# Mutations in a nanobody designed against a Flaviflexus lipoprotein

Target, a Flaviflexus lipoprotein or one domain of it: MKRLIWLLAVGSLAACSSSETGGDAEACAQADEVVSQVREYRGIGMLTDEQANTATQWEFTLAEASVLATDHDLATTIRDLADASGNVAQHFDNEAAYATFEEIAGTLDSQCD

Starting binder, a 121-residue nanobody (VHH): QVQLVETGGGLVQPGGSLRLSCAASGFPFGLYIMGWARQVPGKGLEWVSYIDTDGTPNYQDSVKGRFTISRDNAKSTVYLQMNSLKPEDTAVYYCATFVLLFSGELRMLSWGQGTQVTVSS

The predicted pose of the binder on its target:
């Protein structure tokens, strides 16, 4: 016998209203896209010239995202992430630079829950 | 949303003074480099002055000694006092947020609608 599954979508519509606090949510979304790309490029190991050029945009993209945030701690984290991404882009083989980036990315993840 | 609203522009004679104000809202003002850029007719957009988060001012050579930037974090406001104005200072002045990139490059993040400054006899 198969049970009929009721849709519990009503509660999730309340989460979708975050567009009114959308500056912070948009900042989180844009920052997370950059974090994902940094991790992807780190997994490749050896960047093409095109990928290295793309990496030079990470810092400015994160700085733009930070201005969308209204929360002080979130804006601070994204600004720190921007600086760390600039360091990673210029010193891609530096394990300490990447470790600093990942530490800040962990903080971002907890703030963007 | 970031909002930057410039006021204090107008017409002034050479040697005169103007004080520009920028009211900021929608972001943590104290975390950002604030400043001014201008659009001089025929010359494109150029930065004029910026003030760092610690209050350290920076000036383009062409305005150093004549212009003074300041910020009031309690009022979320940045000011540009412009003295000894010259016809060459005629421009639309924009309040802006800046970022200083790891490379040392200064870039604009957000800017207002601008205020016209005209220096003419």
């Amino acid at each position: 016998m198969k049970r009929l599954i009721w849709l519990l979508a009503v509660g999730s519509l309340a989460a979708c209203s975050s567009s009114e606090t959308g500056g912070d949510a948009e900042a989180c979304a844009q920052a997370d896209e950059v974090v994902s790309q940094v991790r992807e490029y780190r997994g490749i190991g050896m960047l093409t010239d095109e990928q290295a050029n793309t990496a030079t945009q990470w810092e400015f993209t994160l700085a733009e995202a930070s201005v969308l945030a209204t929360d002080h701690d979130l804006a601070t984290t994204i600004r720190d992430l921007a600086d760390a991404s600039g360091n990673v882009a210029q010193h891609f083989d530096n394990e300490a630079a990447y470790a600093t980036f990942e530490e800040i990315a962990g903080t971002l993840d907890s703030q963007c829950d | 949303q970031v909002q930057l609203v410039e006021t204090g522009g107008g017409l002034v004679q050479p040697g005169g003074s103007l004080r520009l104000s920028c009211a900021a809202s929608g972001f943590p003002f104290g975390l950002y480099i604030m400043g001014w850029a201008r659009q001089v007719p025929g010359k494109g957009l150029e930065w004029v002055s910026y003030i760092d988060t610690d209050g350290t001012p920076n000036y383009q050579d062409s305005v150093k000694g004549r212009f003074t930037i300041s910020r009031d974090n309690a009022k979320s406001t940045v000011y540009l006092q412009m003295n000894s104005l010259k016809p060459e200072d005629t421009a639309v002045y924009y309040c802006a947020t800046f970022v200083l990139l790891f490379s040392g490059e200064l870039r604009m993040l957000s800017w207002g609608q601008g205020t016209q400054v005209t220096v003419s006899s």

The site comprised the helical target residues E59, F60, A63, E64, S66, V67, H72, A75, T76, R79, A82, D83, G86, N87 and Q90, together with loop residues A69, T70 and D71. The starting binder met it mainly through CDR1 and CDR3, with framework residue V2 resting on target V67.

All structures and binding outcomes were computed predictions, not measurements. Each trial mutated the best design so far, called the parent sequence, and was compared with it. Numbering is sequential along each chain and follows no antibody scheme. All mutations were in the binder.

## Trial 1: L101D and L109T

Per the model, L101D with L109T probably lowered affinity greatly. In the parent's CDR3, L101 packed against target E59 and F60, and L109 against target F60, A63, E64 and V67. The variant could not be placed reliably. Polar replacements may have left this largely hydrophobic patch poorly covered, although their separate effects were unresolved.

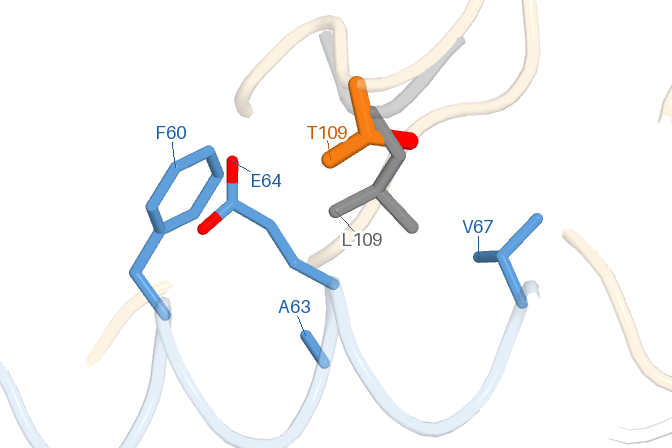
L109T is superposed on the parent pose near target F60, A63, E64 and V67, with the old side chain gray, the new one orange and target residues blue. Throughout, dashed lines are the polar contacts of just the one model drawn; the text follows the consensus of the predictions, so the two can differ.

## Trial 2: L101R

With L101R, the binder appeared in the model to bind far less tightly. No dependable pose emerged. Arginine might have paired with target E59, but its long, charged side chain was presumably a poor substitute for leucine against target F60.

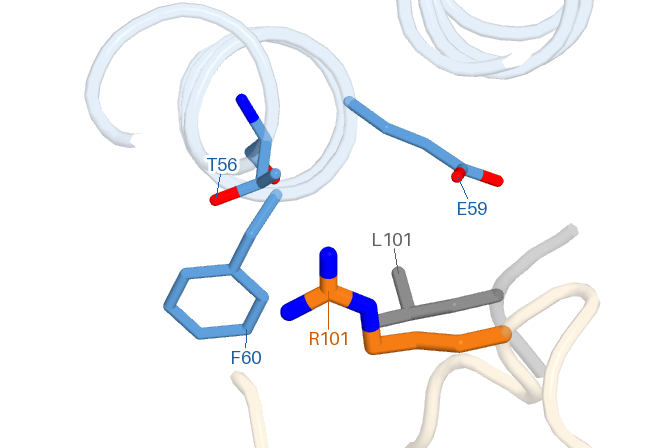
L101R is superposed on the parent pose near target T56, E59 and F60.

## Trial 3: Y32L

The model suggested that Y32L left affinity lower than before. In CDR1, Y32 hydrogen-bonded to the side chain and backbone of target S66 and packed against target V67 and R79. Leucine retained only the V67 contact and the pose shifted, suggesting that it could not fill the space of the ring.

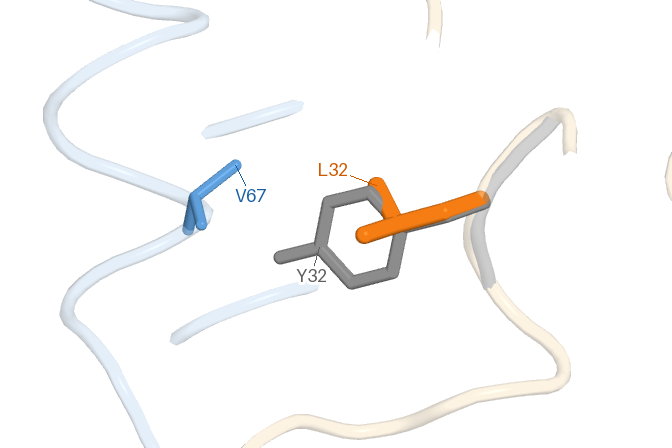
Y32L is shown beside target V67, with the parent superposed on the variant pose.

## Trial 4: S110W

The binder was modified by S110W, and its predicted affinity fell. At the end of CDR3, S110 only grazed target V67, whereas tryptophan packed against target V67 and L68. The binder also moved, so accommodating the bulky indole may have cost more than the added packing returned.

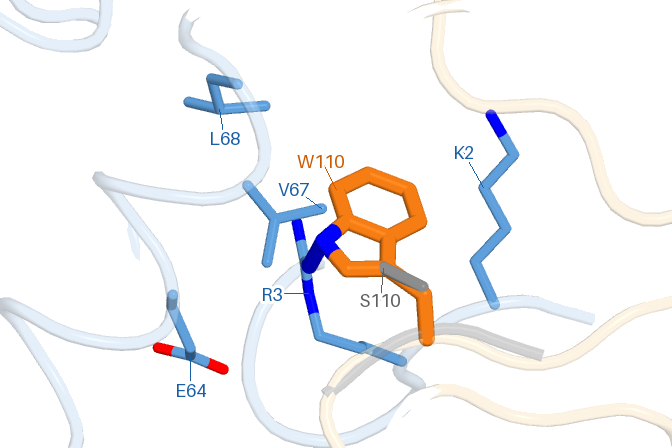
S110W is shown with target K2, R3, E64, V67 and L68.

## Trial 5: Y32W

The Y32W variant's modelled grip was looser than the parent's. Tryptophan lay against target S66 and V67 but lost tyrosine's hydrogen bonds to S66 and its contact with target R79. Aromatic character alone was apparently insufficient, and the fused rings may have been too large.

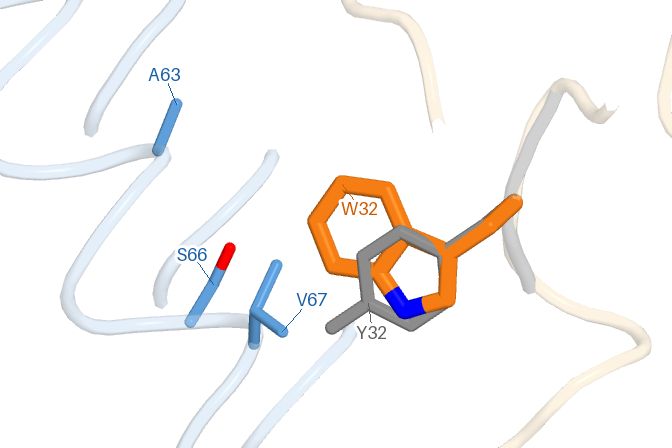
Y32W is shown near target A63, S66 and V67, with the parent superposed on the variant pose.

## Trial 6: P28N and L101Y

Per the model, P28N with L101Y probably reduced affinity sharply. In the parent, P28 of CDR1 rested on target T70, H72 and A75, and L101 on target E59 and F60. The variant's placement was too uncertain to interpret. Either the loss of proline's rigid ring or the added bulk at 101 could have been responsible.

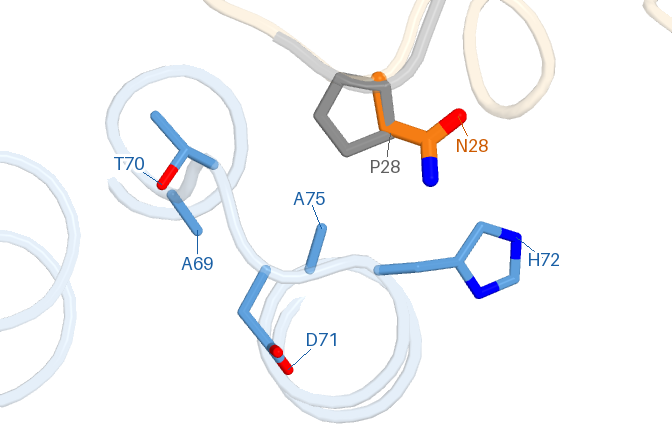
P28N is superposed on the parent pose near target A69, T70, D71, H72 and A75.

## Trial 7: L101S

With L101S, predicted binding was much weaker. The model found no convincing arrangement of the complex. Serine is small and uncharged, so avoiding bulk and charge was not enough. Leucine's nonpolar surface against target E59 and F60 probably mattered in itself.

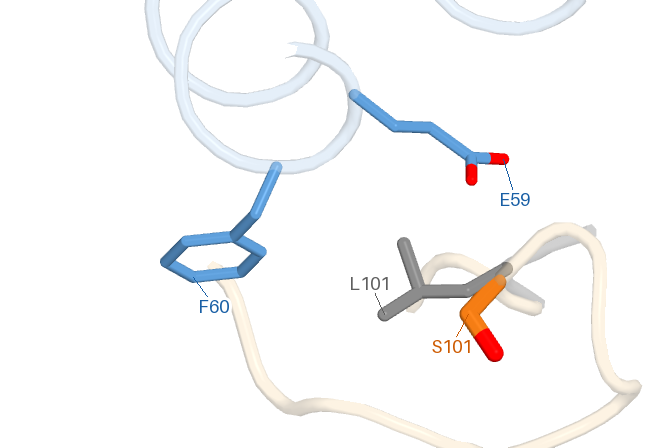
L101S is superposed on the parent pose near target E59 and F60.

## Trial 8: F102W

The model suggested that F102W left affinity below the parent's. In CDR3, F102 packed along target G86, N87 and Q90 while its backbone hydrogen-bonded to target E59. Tryptophan preserved that bond but lost G86, and binder L31 lost its backbone hydrogen bond to target R79. The larger ring may have seated less closely on the helix.

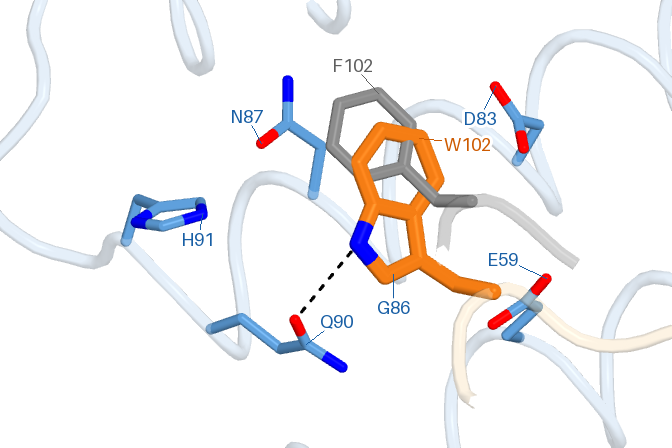
F102W is shown with target E59, D83, G86, N87, Q90 and H91.

## Trial 9: S110T

On introduction of S110T, predicted affinity held roughly steady. Threonine, like serine, made only glancing contact with target V67, consistent with a peripheral position that tolerated a small side chain. The mutation was not carried forward.

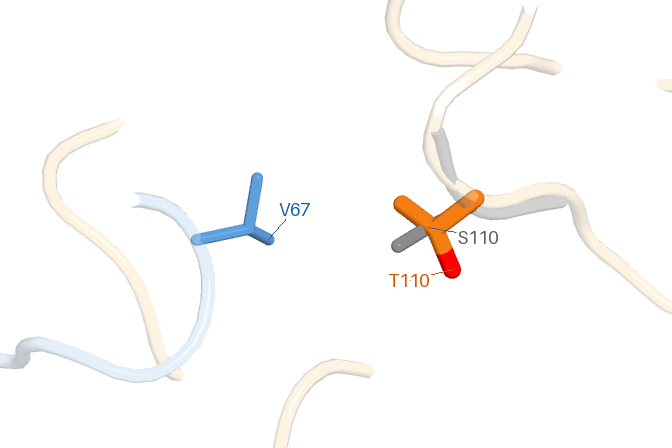
S110T is shown beside target V67.

## Trial 10: P28L and L31K

The P28L/L31K variant had a looser predicted grip than the parent. Leucine at 28 kept target T70 but lost proline's contacts with target H72 and A75. Lysine at 31 still touched H72 and hydrogen-bonded to target T76, but gave up A75 and the backbone bond to target R79. The pose shifted and binder V2 left target V67. Together, the mutations seemed to unseat CDR1.

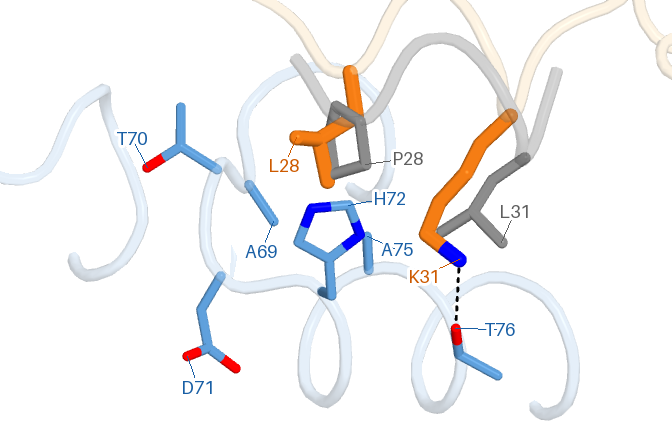
P28L and L31K are shown with target A69, T70, D71, H72, A75 and T76.

## Trial 11: L101F

Per the model, L101F probably caused a large drop in affinity. No trustworthy pose was obtained, although phenylalanine is hydrophobic and might have stacked on target F60. Together with the other substitutions here, this suggested a need for leucine's particular size and branched shape.

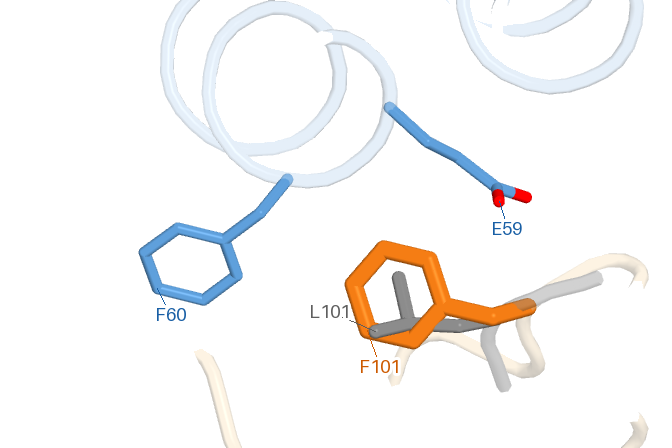
L101F is shown with target E59 and F60.

## Trial 12: R107Y

With R107Y, the binder appeared in the model to bind about as tightly. Tyrosine kept this CDR3 position's contact with target F60, hydrogen-bonded to target E64 and reached target L7 and A9. In a shifted pose, binder W47, V99 and E105 gained target L4, R79 and I5, respectively. However, binder P28 lost target T70, and V99 lost target F60 and A63. Gains and losses may have cancelled, and the parent was retained.

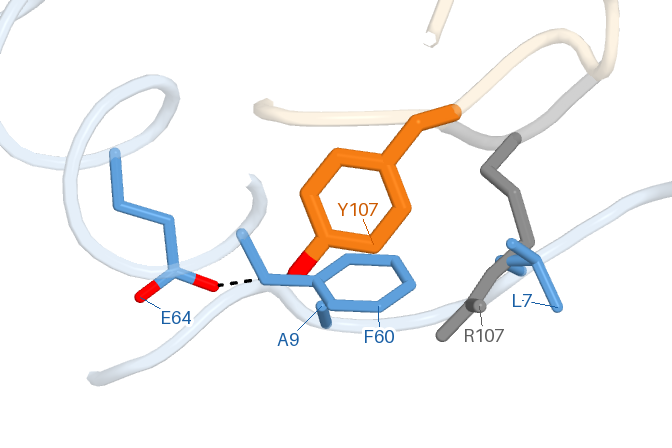
R107Y is shown near target L7, A9, F60 and E64, with the parent superposed on the variant pose.

## Trial 13: Y32F and V99F

The model suggested that Y32F with V99F left affinity higher than before. F32 packed against target S66 and V67, without tyrosine's hydrogen bonds or its contact with target R79. In CDR3, V99 had touched target F60 and A63, whereas F99 spanned target E59, A63 and A82. The larger side chain may have filled space between the helices, but neither mutation was tested alone. Both entered the parent sequence.

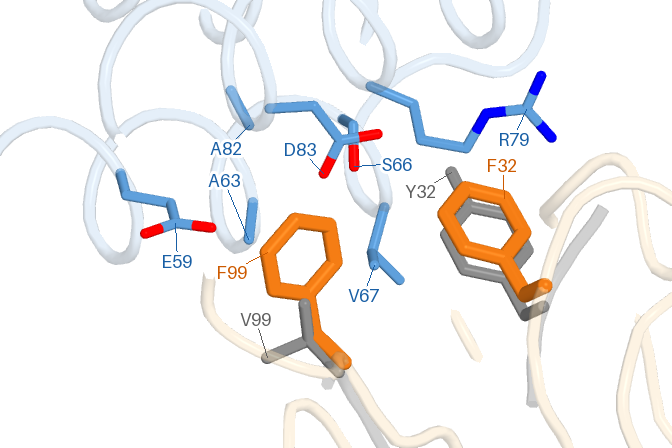
Y32F and V99F are shown with target E59, A63, S66, V67, R79, A82 and D83.

## Trial 14: G30D

The binder was next modified by G30D, and its predicted affinity rose. G30 in CDR1 had made no consistent contact, whereas aspartate packed against and hydrogen-bonded to target H72. A carboxylate is a natural partner for histidine, and it probably added this interaction at little cost. G30D was carried forward.

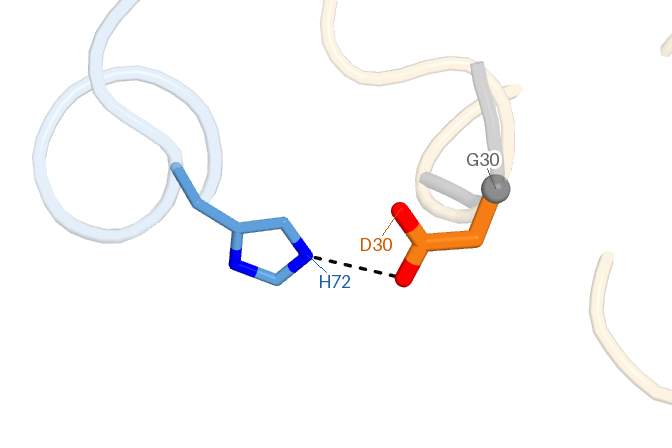
G30D is shown beside target H72.

## Trial 15: F102R

The F102R variant's modelled grip was tighter than before. Arginine kept the backbone bond to target E59 and the packing along target G86, N87 and Q90, though not a contact that F102 made with target H91 in this parent. It added packing on E59, a salt bridge to target D83 and hydrogen bonds to N87 and Q90. A long cationic hydrogen-bond donor plausibly suited this acidic, amide-rich surface better than a ring. F102R joined the parent sequence.

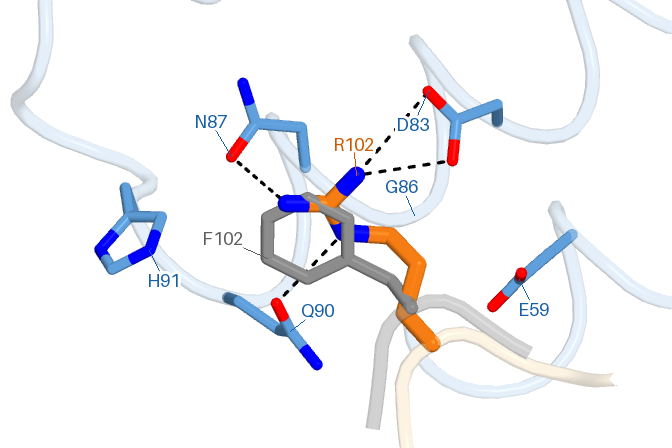
F102R is shown with target E59, D83, G86, N87, Q90 and H91.

## Trial 16: T97P and R102D

Per the model, T97P with R102D probably lowered affinity. At the base of CDR3, proline packed against target V67, which threonine had only brushed. D102 retained its packing and backbone bond with target E59, but lost the salt bridge and the contacts with target G86, N87 and Q90. Its negative charge lay near target E59 and D83, making repulsion a likely factor, although an effect of proline could not be excluded.

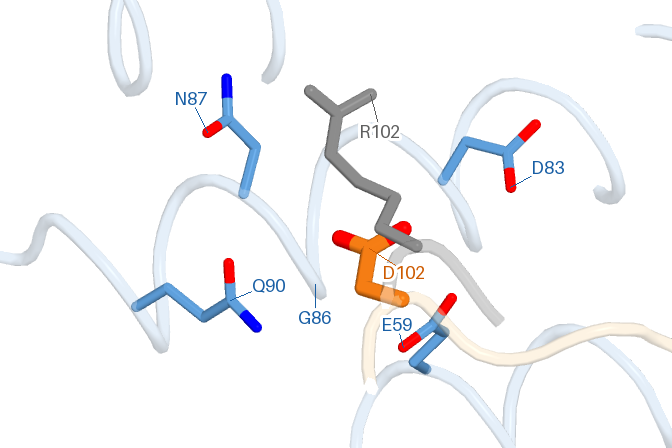
R102D is shown near target E59, D83, G86, N87 and Q90, with the parent superposed on the variant pose.

## Trial 17: L31P

With L31P, the binder was predicted to bind less tightly. Proline kept the backbone bond to target R79 but lost leucine's packing on target H72, A75 and T76. Binder F32 gained A75, while binder F27 lost target V67 and binder D30 lost its hydrogen bond to H72. Proline's short reach and constrained backbone may have disturbed CDR1.

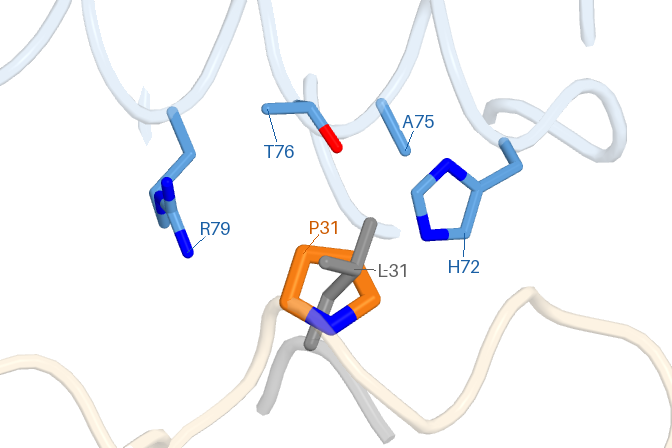
L31P is shown with target H72, A75, T76 and R79.

## Trial 18: F32I

The model suggested that F32I left affinity far lower than before. Isoleucine touched target R79 instead of S66 and V67. Binder F27 also lost target V67, and binder R102 its packing on target Q90. With the leucine and tryptophan results, this implied that a flat, six-membered ring fitted position 32 best.

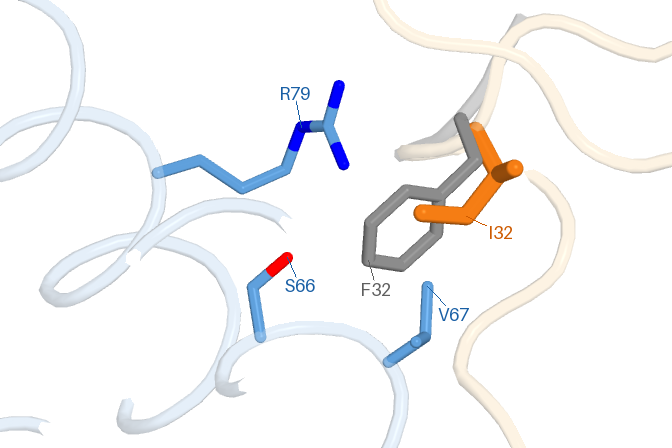
F32I is shown with target S66, V67 and R79.

## Trial 19: P28S and L31T

When P28S and L31T were introduced together, predicted affinity stayed about level. S28 exchanged proline's packing on target T70, H72 and A75 for a hydrogen bond to H72. T31 hydrogen-bonded to target H72 and T76, packed on target A75, T76 and R79, and kept the backbone bond to R79. Binder F32 and R102 gained packing on target A75 and D83, respectively. The new interactions apparently offset those lost, and the parent was retained.

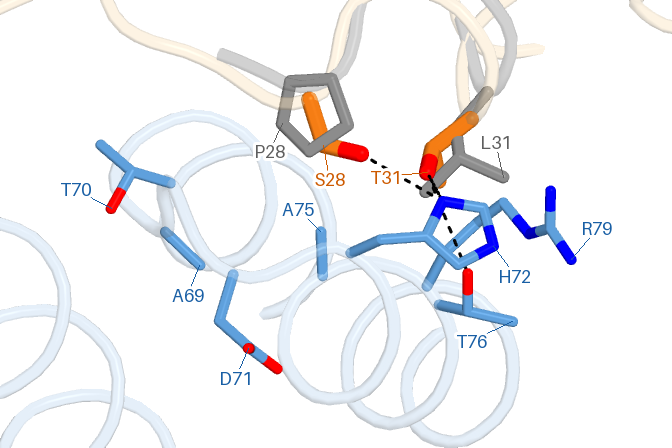
P28S and L31T are shown with target A69, T70, D71, H72, A75, T76 and R79.

## Final design and target preferences

The best design was that of trial 15, carrying G30D, Y32F, V99F and F102R. Its interface was modelled with confidence, and it was predicted to bind far better than the starting design.

Final binder: QVQLVETGGGLVQPGGSLRLSCAASGFPFDLFIMGWARQVPGKGLEWVSYIDTDGTPNYQDSVKGRFTISRDNAKSTVYLQMNSLKPEDTAVYYCATFFLLRSGELRMLSWGQGTQVTVSS

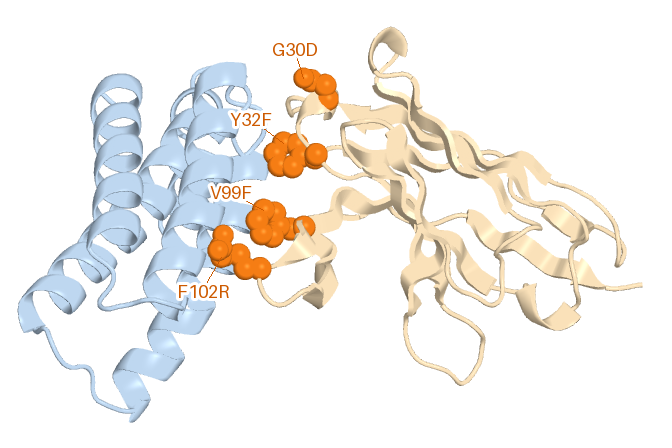
The whole final complex is shown with the target pale blue, the binder pale orange and side chains that differ from the start as orange spheres.

The predictions favored hydrophobic coverage of target F60, A63 and V67, flanked by matched polar contacts. In CDR3, they favored leucine at 101, with charged, small polar and aromatic replacements all strongly disfavored. L109 covered the neighboring patch, though it was never varied alone. Position 102 preferred arginine, reaching target D83, N87 and Q90, whereas tryptophan and probably aspartate were best avoided.

In CDR1, the predictions favored aspartate at 30 facing target H72, and a six-membered aromatic ring at 32 against target S66 and V67. Phenylalanine at 32 was supported jointly with phenylalanine at 99. Positions 28 and 31 accepted either proline and leucine or the hydrogen-bonding pair serine and threonine, but not leucine and lysine, and proline at 31 was unfavorable. Position 107 tolerated arginine or tyrosine, and position 110 was best kept small, since the extra contact made by tryptophan came with a shifted pose and weaker predicted binding.